Fitting a helical minibinder to a DNA repair protein

How does a small helical protein grip a surface where aromatic rings lie among charged and polar groups? It has to cover the rings while replacing the hydrogen bonds that their neighbours would otherwise make with water. That is the problem posed by this site on methylated-DNA--protein-cysteine methyltransferase from Bacillaceae.

Target sequence: MKPLMLTSYNSPIGDIMIGGQDEKVFFIKFGSRDEWVEKWMSKHKIDKTVHDPSAFQQAKDELQAYFNDELSQFSFQTELLGTDFQKRVWQELINIPYGETWTYKDIAEAIKQPKAIRAVGGAINKNPISIAIPCHRVIGSDGTLTGYASGLNNKRFLLHHETKSKDWLHLTS

Starting binder, 76 residues: SEEERVRRRLKREARRILRENPDGGNPSEEAQDVRAAAAVFLYRYYGGRYMEKIQAFARRPAHEVLREALEILESQ

Here is the predicted structure of the unmutated complex.
């Protein structure tokens, strides 16, 4: 059984955990290892981890460049593990340009399932690869932030970083 | 420039929030948004030199983050 390779990246909003196999990233999550990783490993039938500070160096370099305002598009390799519907949503999120926002309705329309707004929200909440799959760029149709799996403060930071604070108040609730 | 306009707006909004809630209790959604703008400014200003300090902004009260940003903005 191949181990899940784990590493961390020290970001301005906290530590970021990166996991994957065969030099492909499966997930990027804010925070340290937690119950989420254990449940994720169980779901995908992986029972071993290896912590390797040198793993996924391209992803770390690109995250560093992103936070240094030197990169707007990621190119490291990923493998998306999820349902066909989830993958369709996540792949569409990648099309949201840096510094822009789309609505949940926009995503539902883009995947040609305009009635599926609630299901789209569920898929977005389960985004496995934070930042590089830019779910933080999705907001409510009234301009509210609505939610973010790792918390609204992280979403606010990412949006201010990308927009250079031009869209100052993205309302929340 | 656009950067100067953003800095002036950040200074203005941080001053207003601190005046309205000097003890920093239960910050509004607006205060949390201005705090995020201040955190981005501080990260760029320090250039990553004080990562532990910058990361603490996520855990520190909003008024402390705003005061540090203001000290820098007012010194310029």
């Amino acid at each position: 059984m191949k181990p899940l390779m784990l590493t961390s990246y020290n970001s301005p909003i906290g530590d970021i955990m990166i996991g994957g196999q065969d030099e492909k990233v499966f997930f990027i999550k804010f925070g340290s290892r937690d119950e989420w990783v254990e449940k994720w490993m169980s779901k995908h039938k992986i029972d071993k981890t290896v912590h390797d500070p040198s793993a996924f160096q391209q992803a770390k370099d690109e995250l560093q460049a992103y936070f240094n305002d030197e990169l707007s598009q990621f190119s490291f390799q990923t493998e998306l593990l999820g349902t066909d519907f989830q993958k369709r949503v996540w792949q569409e999120l990648i099309n949201i340009p840096y510094g822009e926002t789309w609505t949940y309705k926009d995503i539902a329309e883009a995947i040609k399932q305009p009635k599926a707004i609630r299901a789209v929200g569920g898929a977005i909440n389960k985004n496995p690869i934070s930042i590089a799959i830019p779910c933080h760029r999705v907001i409510g149709s009234d301009g509210t932030l609505t939610g973010y799996a790792s918390g609204l403060n992280n979403k606010r930071f990412l949006l201010h970083h990308e927009t250079k604070s031009k869209d100052w108040l993205h309302l929340t609730s | 420039s656009e950067e100067e306009r953003v800095r002036r707006r950040l200074k203005r909004e941080a001053r207003r929030i601190l005046r309205e809630n000097p003890d920093g209790g239960n910050p509004s959604e607006e205060a949390q948004d201005v705090r995020a703008a201040a955190a981005v400014f501080l990260y760029r200003y320090y250039g990553g030199r004080y990562m532990e300090k910058i990361q603490a902004f996520a855990r520190r009260p909003a008024h402390e983050v705003l005061r540090e940003a203001l000290e820098i903005l007012e010194s310029q």

Every structure here is computed, and every verdict on binding is a prediction from a modelled interface, not a measurement. Each variant is compared with the baseline, the best design so far. Mutations are always in the binder, and the residues named as contacts belong to the target.

What does glutamate 29 to proline do? In the binder's second helix, Glu29 forms a salt bridge with Arg156 and rests against Thr172.

Prediction: Modelled binding is essentially unchanged, and the baseline stays. Proline only grazes Arg156, so the salt bridge seems dispensable.

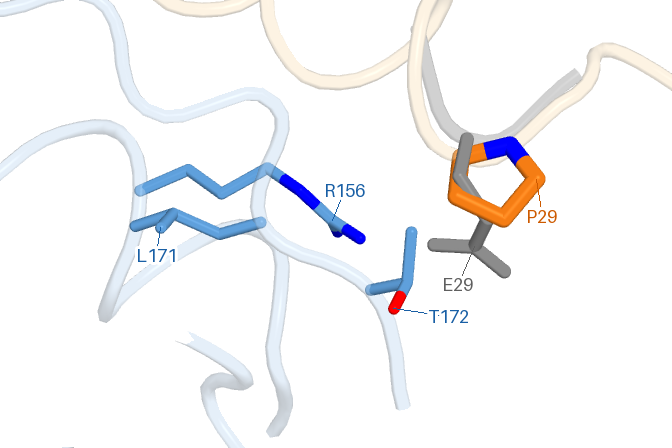
Glutamate 29 to proline near Arg156, Leu171 and Thr172, with the old side chain gray, the new one orange and target residues blue. Dashes in these pictures mark polar contacts in a single prediction; the text goes by what most predictions agree on, which may be fewer bonds.

What about glutamate 30 to phenylalanine, valine 40 to phenylalanine and tyrosine 43 to alanine, all in the second helix? Glu30 has no lasting contact, Val40 sits against Phe157, His160 and His161, and Tyr43 touches Pro12 and Phe67 while hydrogen bonding to Asn68.

Prediction: The modelled interface deteriorates sharply, leaving no reliable binding arrangement. Crowding at 40 or loss of the tyrosine ring could be responsible, but the effects cannot be separated.

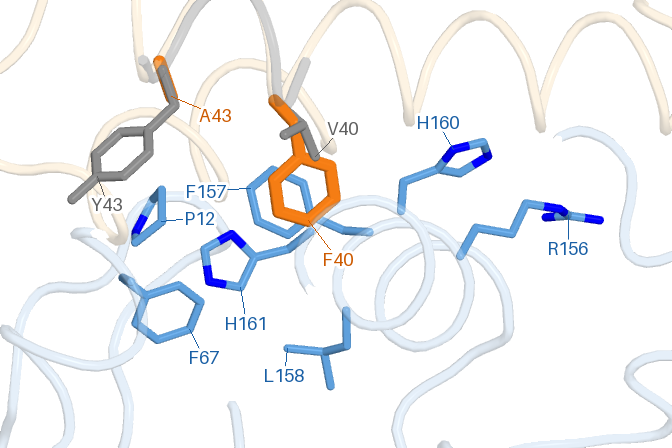
Valine 40 to phenylalanine and tyrosine 43 to alanine, overlaid on the baseline pose near target Pro12, Phe67, Phe157 and His160.

How do arginine 9 to lysine, glutamate 29 to proline and alanine 58 to glutamine fare together? Arg9, in the first helix, leans on Trp168. Glu29 pairs with Arg156, and Ala58, far along the second helix, has no steady partner.

Prediction: Predicted binding is improved, and all three mutations enter the baseline. Lys9 touches Trp168 and Leu169, while Pro29 makes only glancing contact. Gln58 lies against Ile13, Asn153 and Phe157 and hydrogen bonds with Asn153 and Asn154. An amide suits such polar partners, although this variant does not isolate its contribution.

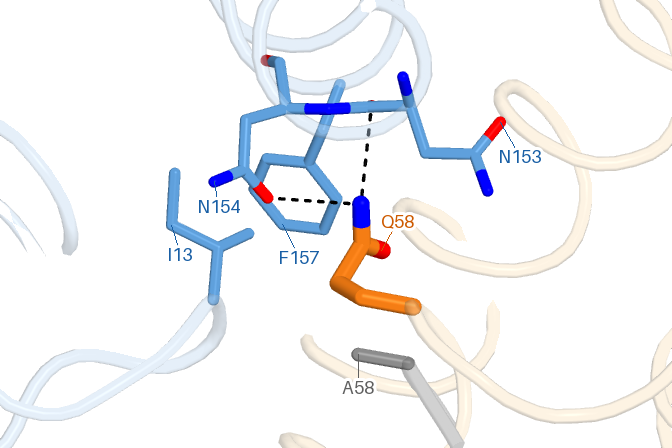
Alanine 58 to glutamine beside target Ile13, Asn153, Asn154 and Phe157.

What follows from isoleucine 54 to serine, glutamine 55 to asparagine and glutamine 58 to methionine? Ile54 and Gln55 meet a target loop at Pro12, with Gln55 hydrogen bonding to Asp15 and the Ser11 backbone. Gln58 holds the contacts just described.

Prediction: The predicted effect is strongly negative. Ser54 and Asn55 bond to the Pro12 backbone, but the former Gln55 bonds disappear. Met58 keeps a bond from its backbone to Asn153 and loses the amide's bonds. The new contacts apparently cannot replace the old.

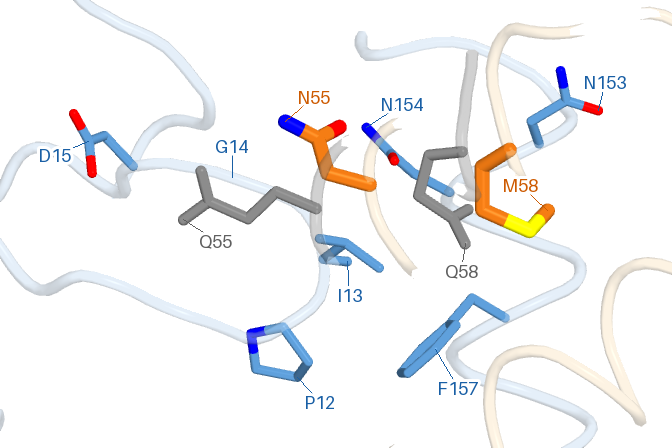
Glutamine 58 to methionine and glutamine 55 to asparagine near target Pro12, Ile13, Asn153 and Phe157.

And glutamine 58 to arginine alone? This replaces the amide that bonds to Asn153 and Asn154.

Prediction: The mutation is predicted to destabilize the complex greatly, and the binder cannot be placed with confidence. Arginine is longer and its side chain cannot accept hydrogen bonds, which may make it a poor match here.

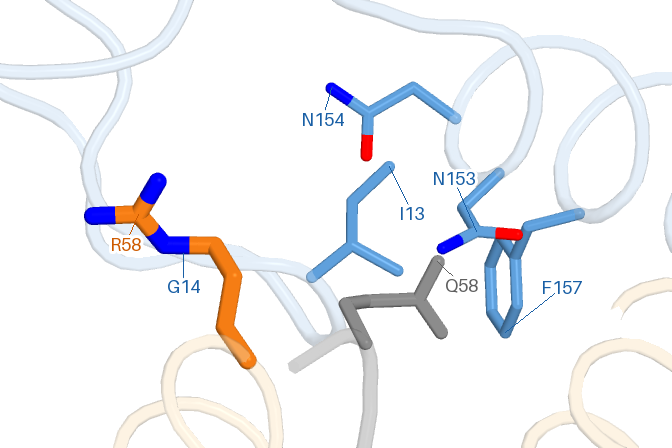
Glutamine 58 to arginine near target Ile13, Asn153, Asn154 and Phe157.

What happens with arginine 44 to tryptophan? This second-helix arginine hydrogen bonds to the side chain and backbone of His161, but lies near the similarly charged Lys164.

Prediction: Predicted binding is greatly reduced, with no dependable pose. Lost hydrogen bonds or the bulk of a rigid ring probably outweigh any relief from repulsion.

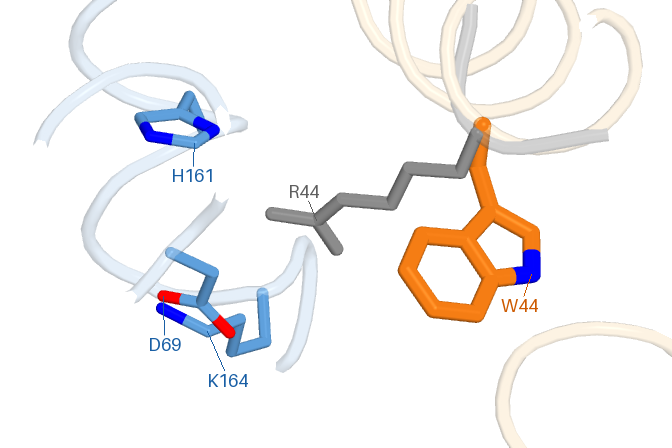
Arginine 44 to tryptophan, overlaid on the baseline pose near target Asp69, His161 and Lys164.

How does aspartate 33 to phenylalanine fare? From the second helix, Asp33 hydrogen bonds to His160 and touches Trp168 and Leu171.

Prediction: The modelled interface deteriorates severely, and no convincing arrangement emerges. Despite its hydrophobic neighbours, this position seems to suit a small polar group.

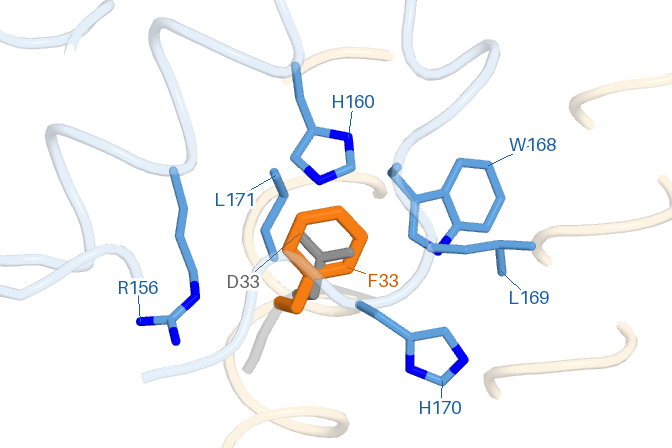
Aspartate 33 to phenylalanine, overlaid on the baseline pose near target His160, Trp168 and Leu171.

What about glutamine 55 to histidine? Gln55 covers Pro12 and Gly14 and bonds to Asp15 and the Ser11 backbone.

Prediction: The predicted effect is negative. Histidine keeps the Ser11 bond and touches Asn10 and Gly14, but loses Pro12 and Asp15. A ring may follow this loop less well than a flexible amide.

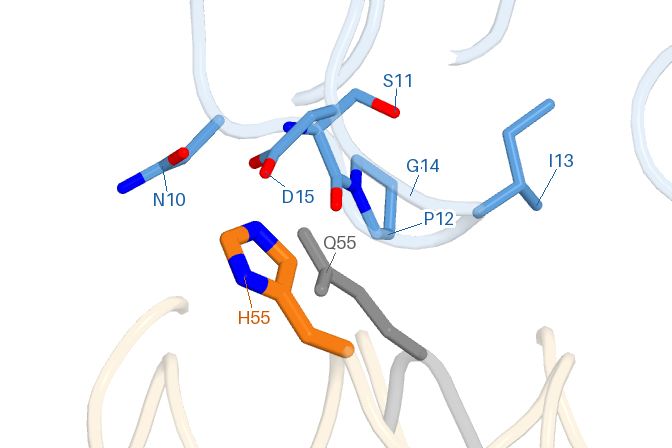
Glutamine 55 to histidine beside target residues Asn10 through Asp15.

What does glutamate 13 to leucine do? In the baseline, this first-helix glutamate has no consistent contact with the target.

Prediction: Predicted binding is greatly improved, and Leu13 joins the baseline. The leucine only brushes Leu171, so its own contacts do not explain the gain. Elsewhere, binder Glu2 and Val6 take up contact with Trp168 as Lys9 releases it, with Glu2 adding a hydrogen bond. The first helix may be settling differently against this hydrophobic loop.

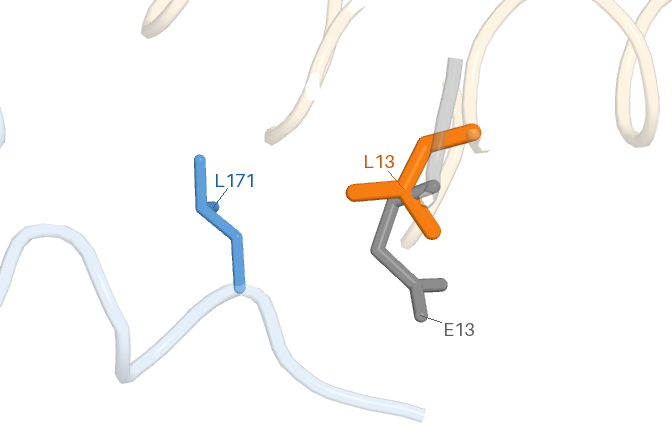
Glutamate 13 to leucine near target Leu171.

What comes of glutamate 2 to aspartate, glutamine 32 to glutamate and valine 40 to isoleucine? Glu2 bonds to Trp168, Gln32 rests on Arg156, and Val40 is surrounded by Phe157, His160, His161, Lys164 and Trp168.

Prediction: Together they are predicted to destabilize the complex substantially. The shorter Asp2 loses Trp168, Glu32 stays on Arg156, and Ile40 keeps most of valine's partners. The backbone bond from binder Asp33 to His160 also goes. Conservative changes can evidently disturb a close fit, though none can be singled out.

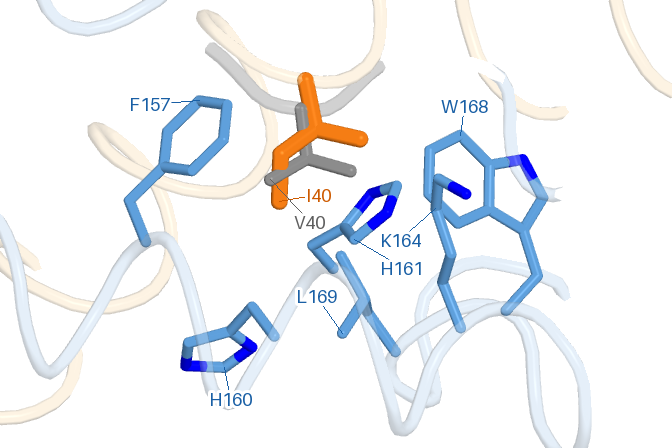
Valine 40 to isoleucine among target Phe157, His160, His161 and Trp168.

How about alanine 36 to tyrosine? Ala36 faces Arg156 and His160, where the second helix meets a target helix.

Prediction: Predicted binding is sharply reduced, and the binder finds no trustworthy placement. There is probably too little room between the helices for a ring.

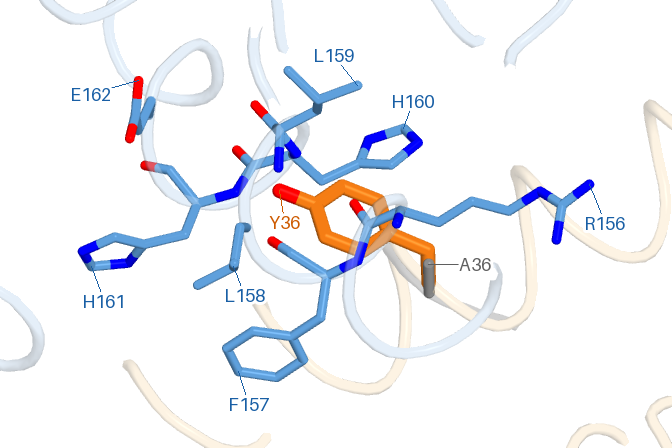
Alanine 36 to tyrosine, overlaid on the baseline pose near target Arg156, Phe157 and His160.

And alanine 37 to valine? This neighbouring alanine also touches His160.

Prediction: The modelled interface improves, and Val37 is carried forward. Valine retains His160 and reaches Trp168 and Leu169. Filling this nonpolar space seems to outweigh binder Asp33 losing a salt bridge to Arg156 and its backbone bond to His160.

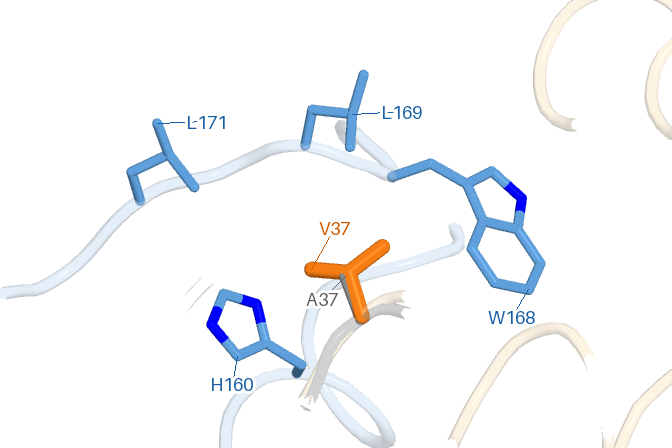
Alanine 37 to valine beside target His160, Trp168 and Leu169.

What happens with glutamine 58 to glycine? Gln58 currently lies against Ile13 and Phe157 and bonds to Asn153 and Asn154.

Prediction: The predicted effect is large and negative. Only the bond from the binder's backbone to Asn153 survives. Glycine may also loosen the helix, but the methionine and arginine variants likewise suggest that the amide matters.

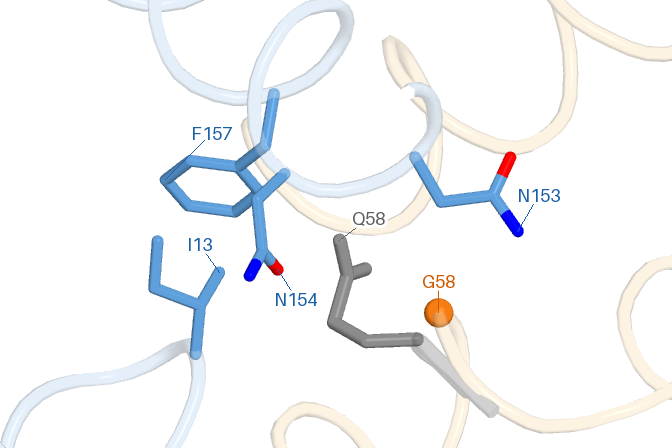
Glutamine 58 to glycine near target Ile13, Asn153, Asn154 and Phe157.

What does glutamine 32 to alanine change? Gln32, early in the second helix, leans on Arg156.

Prediction: Predicted binding is about unchanged, so the baseline keeps glutamine. Alanine still touches Arg156, and binder Asp33 regains its salt bridge there, suggesting that the longer side chain adds little.

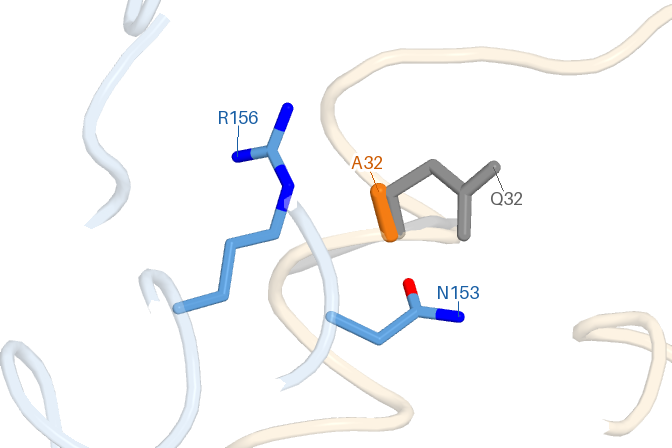
Glutamine 32 to alanine near target Asn153 and Arg156.

How do glutamate 2 to valine, valine 40 to alanine and glutamine 55 to asparagine fare? Glu2 bonds to Trp168, Val40 nestles among the target's rings, and Gln55 now bonds to Asn10 and Ser11.

Prediction: The modelled interface deteriorates badly, without a credible pose. Each mutation shortens a contacting side chain, so lost packing and lost hydrogen bonds are both plausible causes.

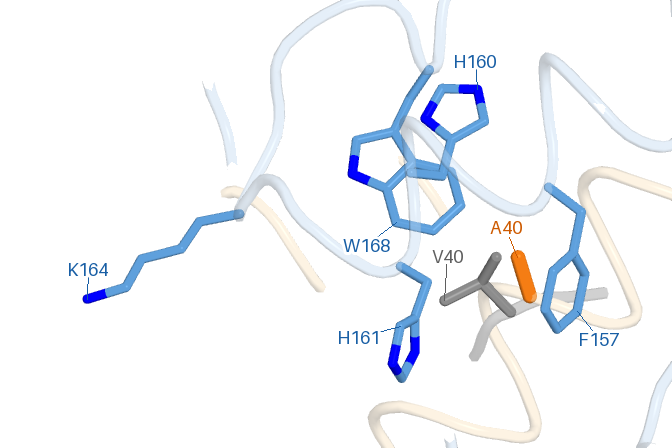
Valine 40 to alanine among target Phe157, His160, His161 and Trp168.

What about leucine 10 to glutamate, leucine 13 to threonine and arginine 35 to alanine? Leu10 skims Leu169, Leu13 now rests against it, and Arg35 just reaches Asn153 from the second helix.

Prediction: Predicted binding is much reduced. Glu10 touches Trp168 and Thr172, Thr13 bonds to the Thr172 backbone, and Ala35 has no stable partner. Both leucine contacts with Leu169 vanish, and binder Glu2 lets go of Trp168. A more polar first helix may suit this loop poorly, though losing Arg35 could contribute.

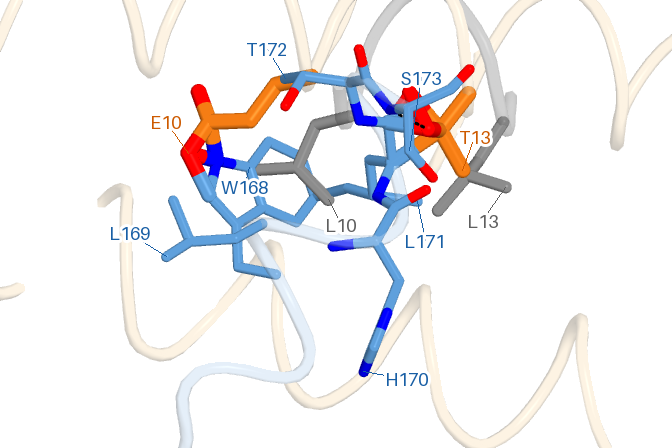
Leucine 13 to threonine and leucine 10 to glutamate near target Trp168, Leu169 and Thr172.

The best design carries arginine 9 to lysine, glutamate 13 to leucine, glutamate 29 to proline, alanine 37 to valine and alanine 58 to glutamine. Its predicted binding is greatly improved over the start, and its interface is modelled with confidence.

Final sequence: SEEERVRRKLKRLARRILRENPDGGNPSPEAQDVRAVAAVFLYRYYGGRYMEKIQAFQRRPAHEVLREALEILESQ

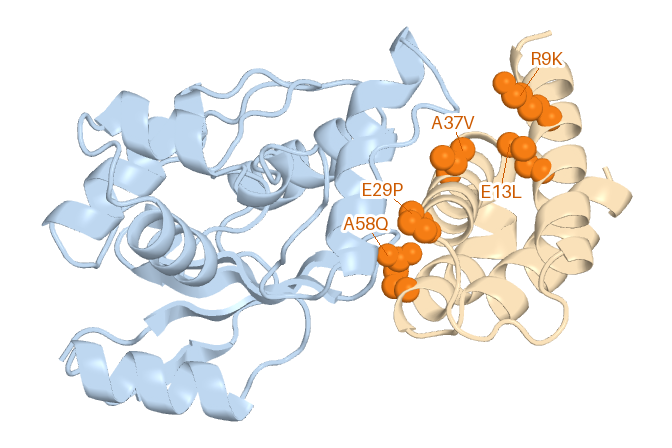
The final complex, with the target pale blue, the binder pale orange and the mutated side chains as orange spheres.

The predictions favor a second helix that presents compact nonpolar side chains, Ala36, Val37 and Val40, to the target surface around Phe157, His160 and Trp168. On the first helix they favor leucine at 13 beside the target's Leu169, in a design where Glu2 and Val6 meet Trp168.

Around this core, they favor polar side chains of suitable reach: Asp33 at His160, Arg44 (which ends up paired with Asp69), Gln55 at Asn10 and Ser11, and Gln58 at Asn153 and Asn154. Binder Glu2, Val40 and Tyr43 look worth keeping, though they change only in combinations, while positions 29 and 32 appear more forgiving. The predictions argue against large rings at 33, 36 and 44, against replacing the glutamines at 55 and 58, and, less certainly, against making the first helix's leucine face polar.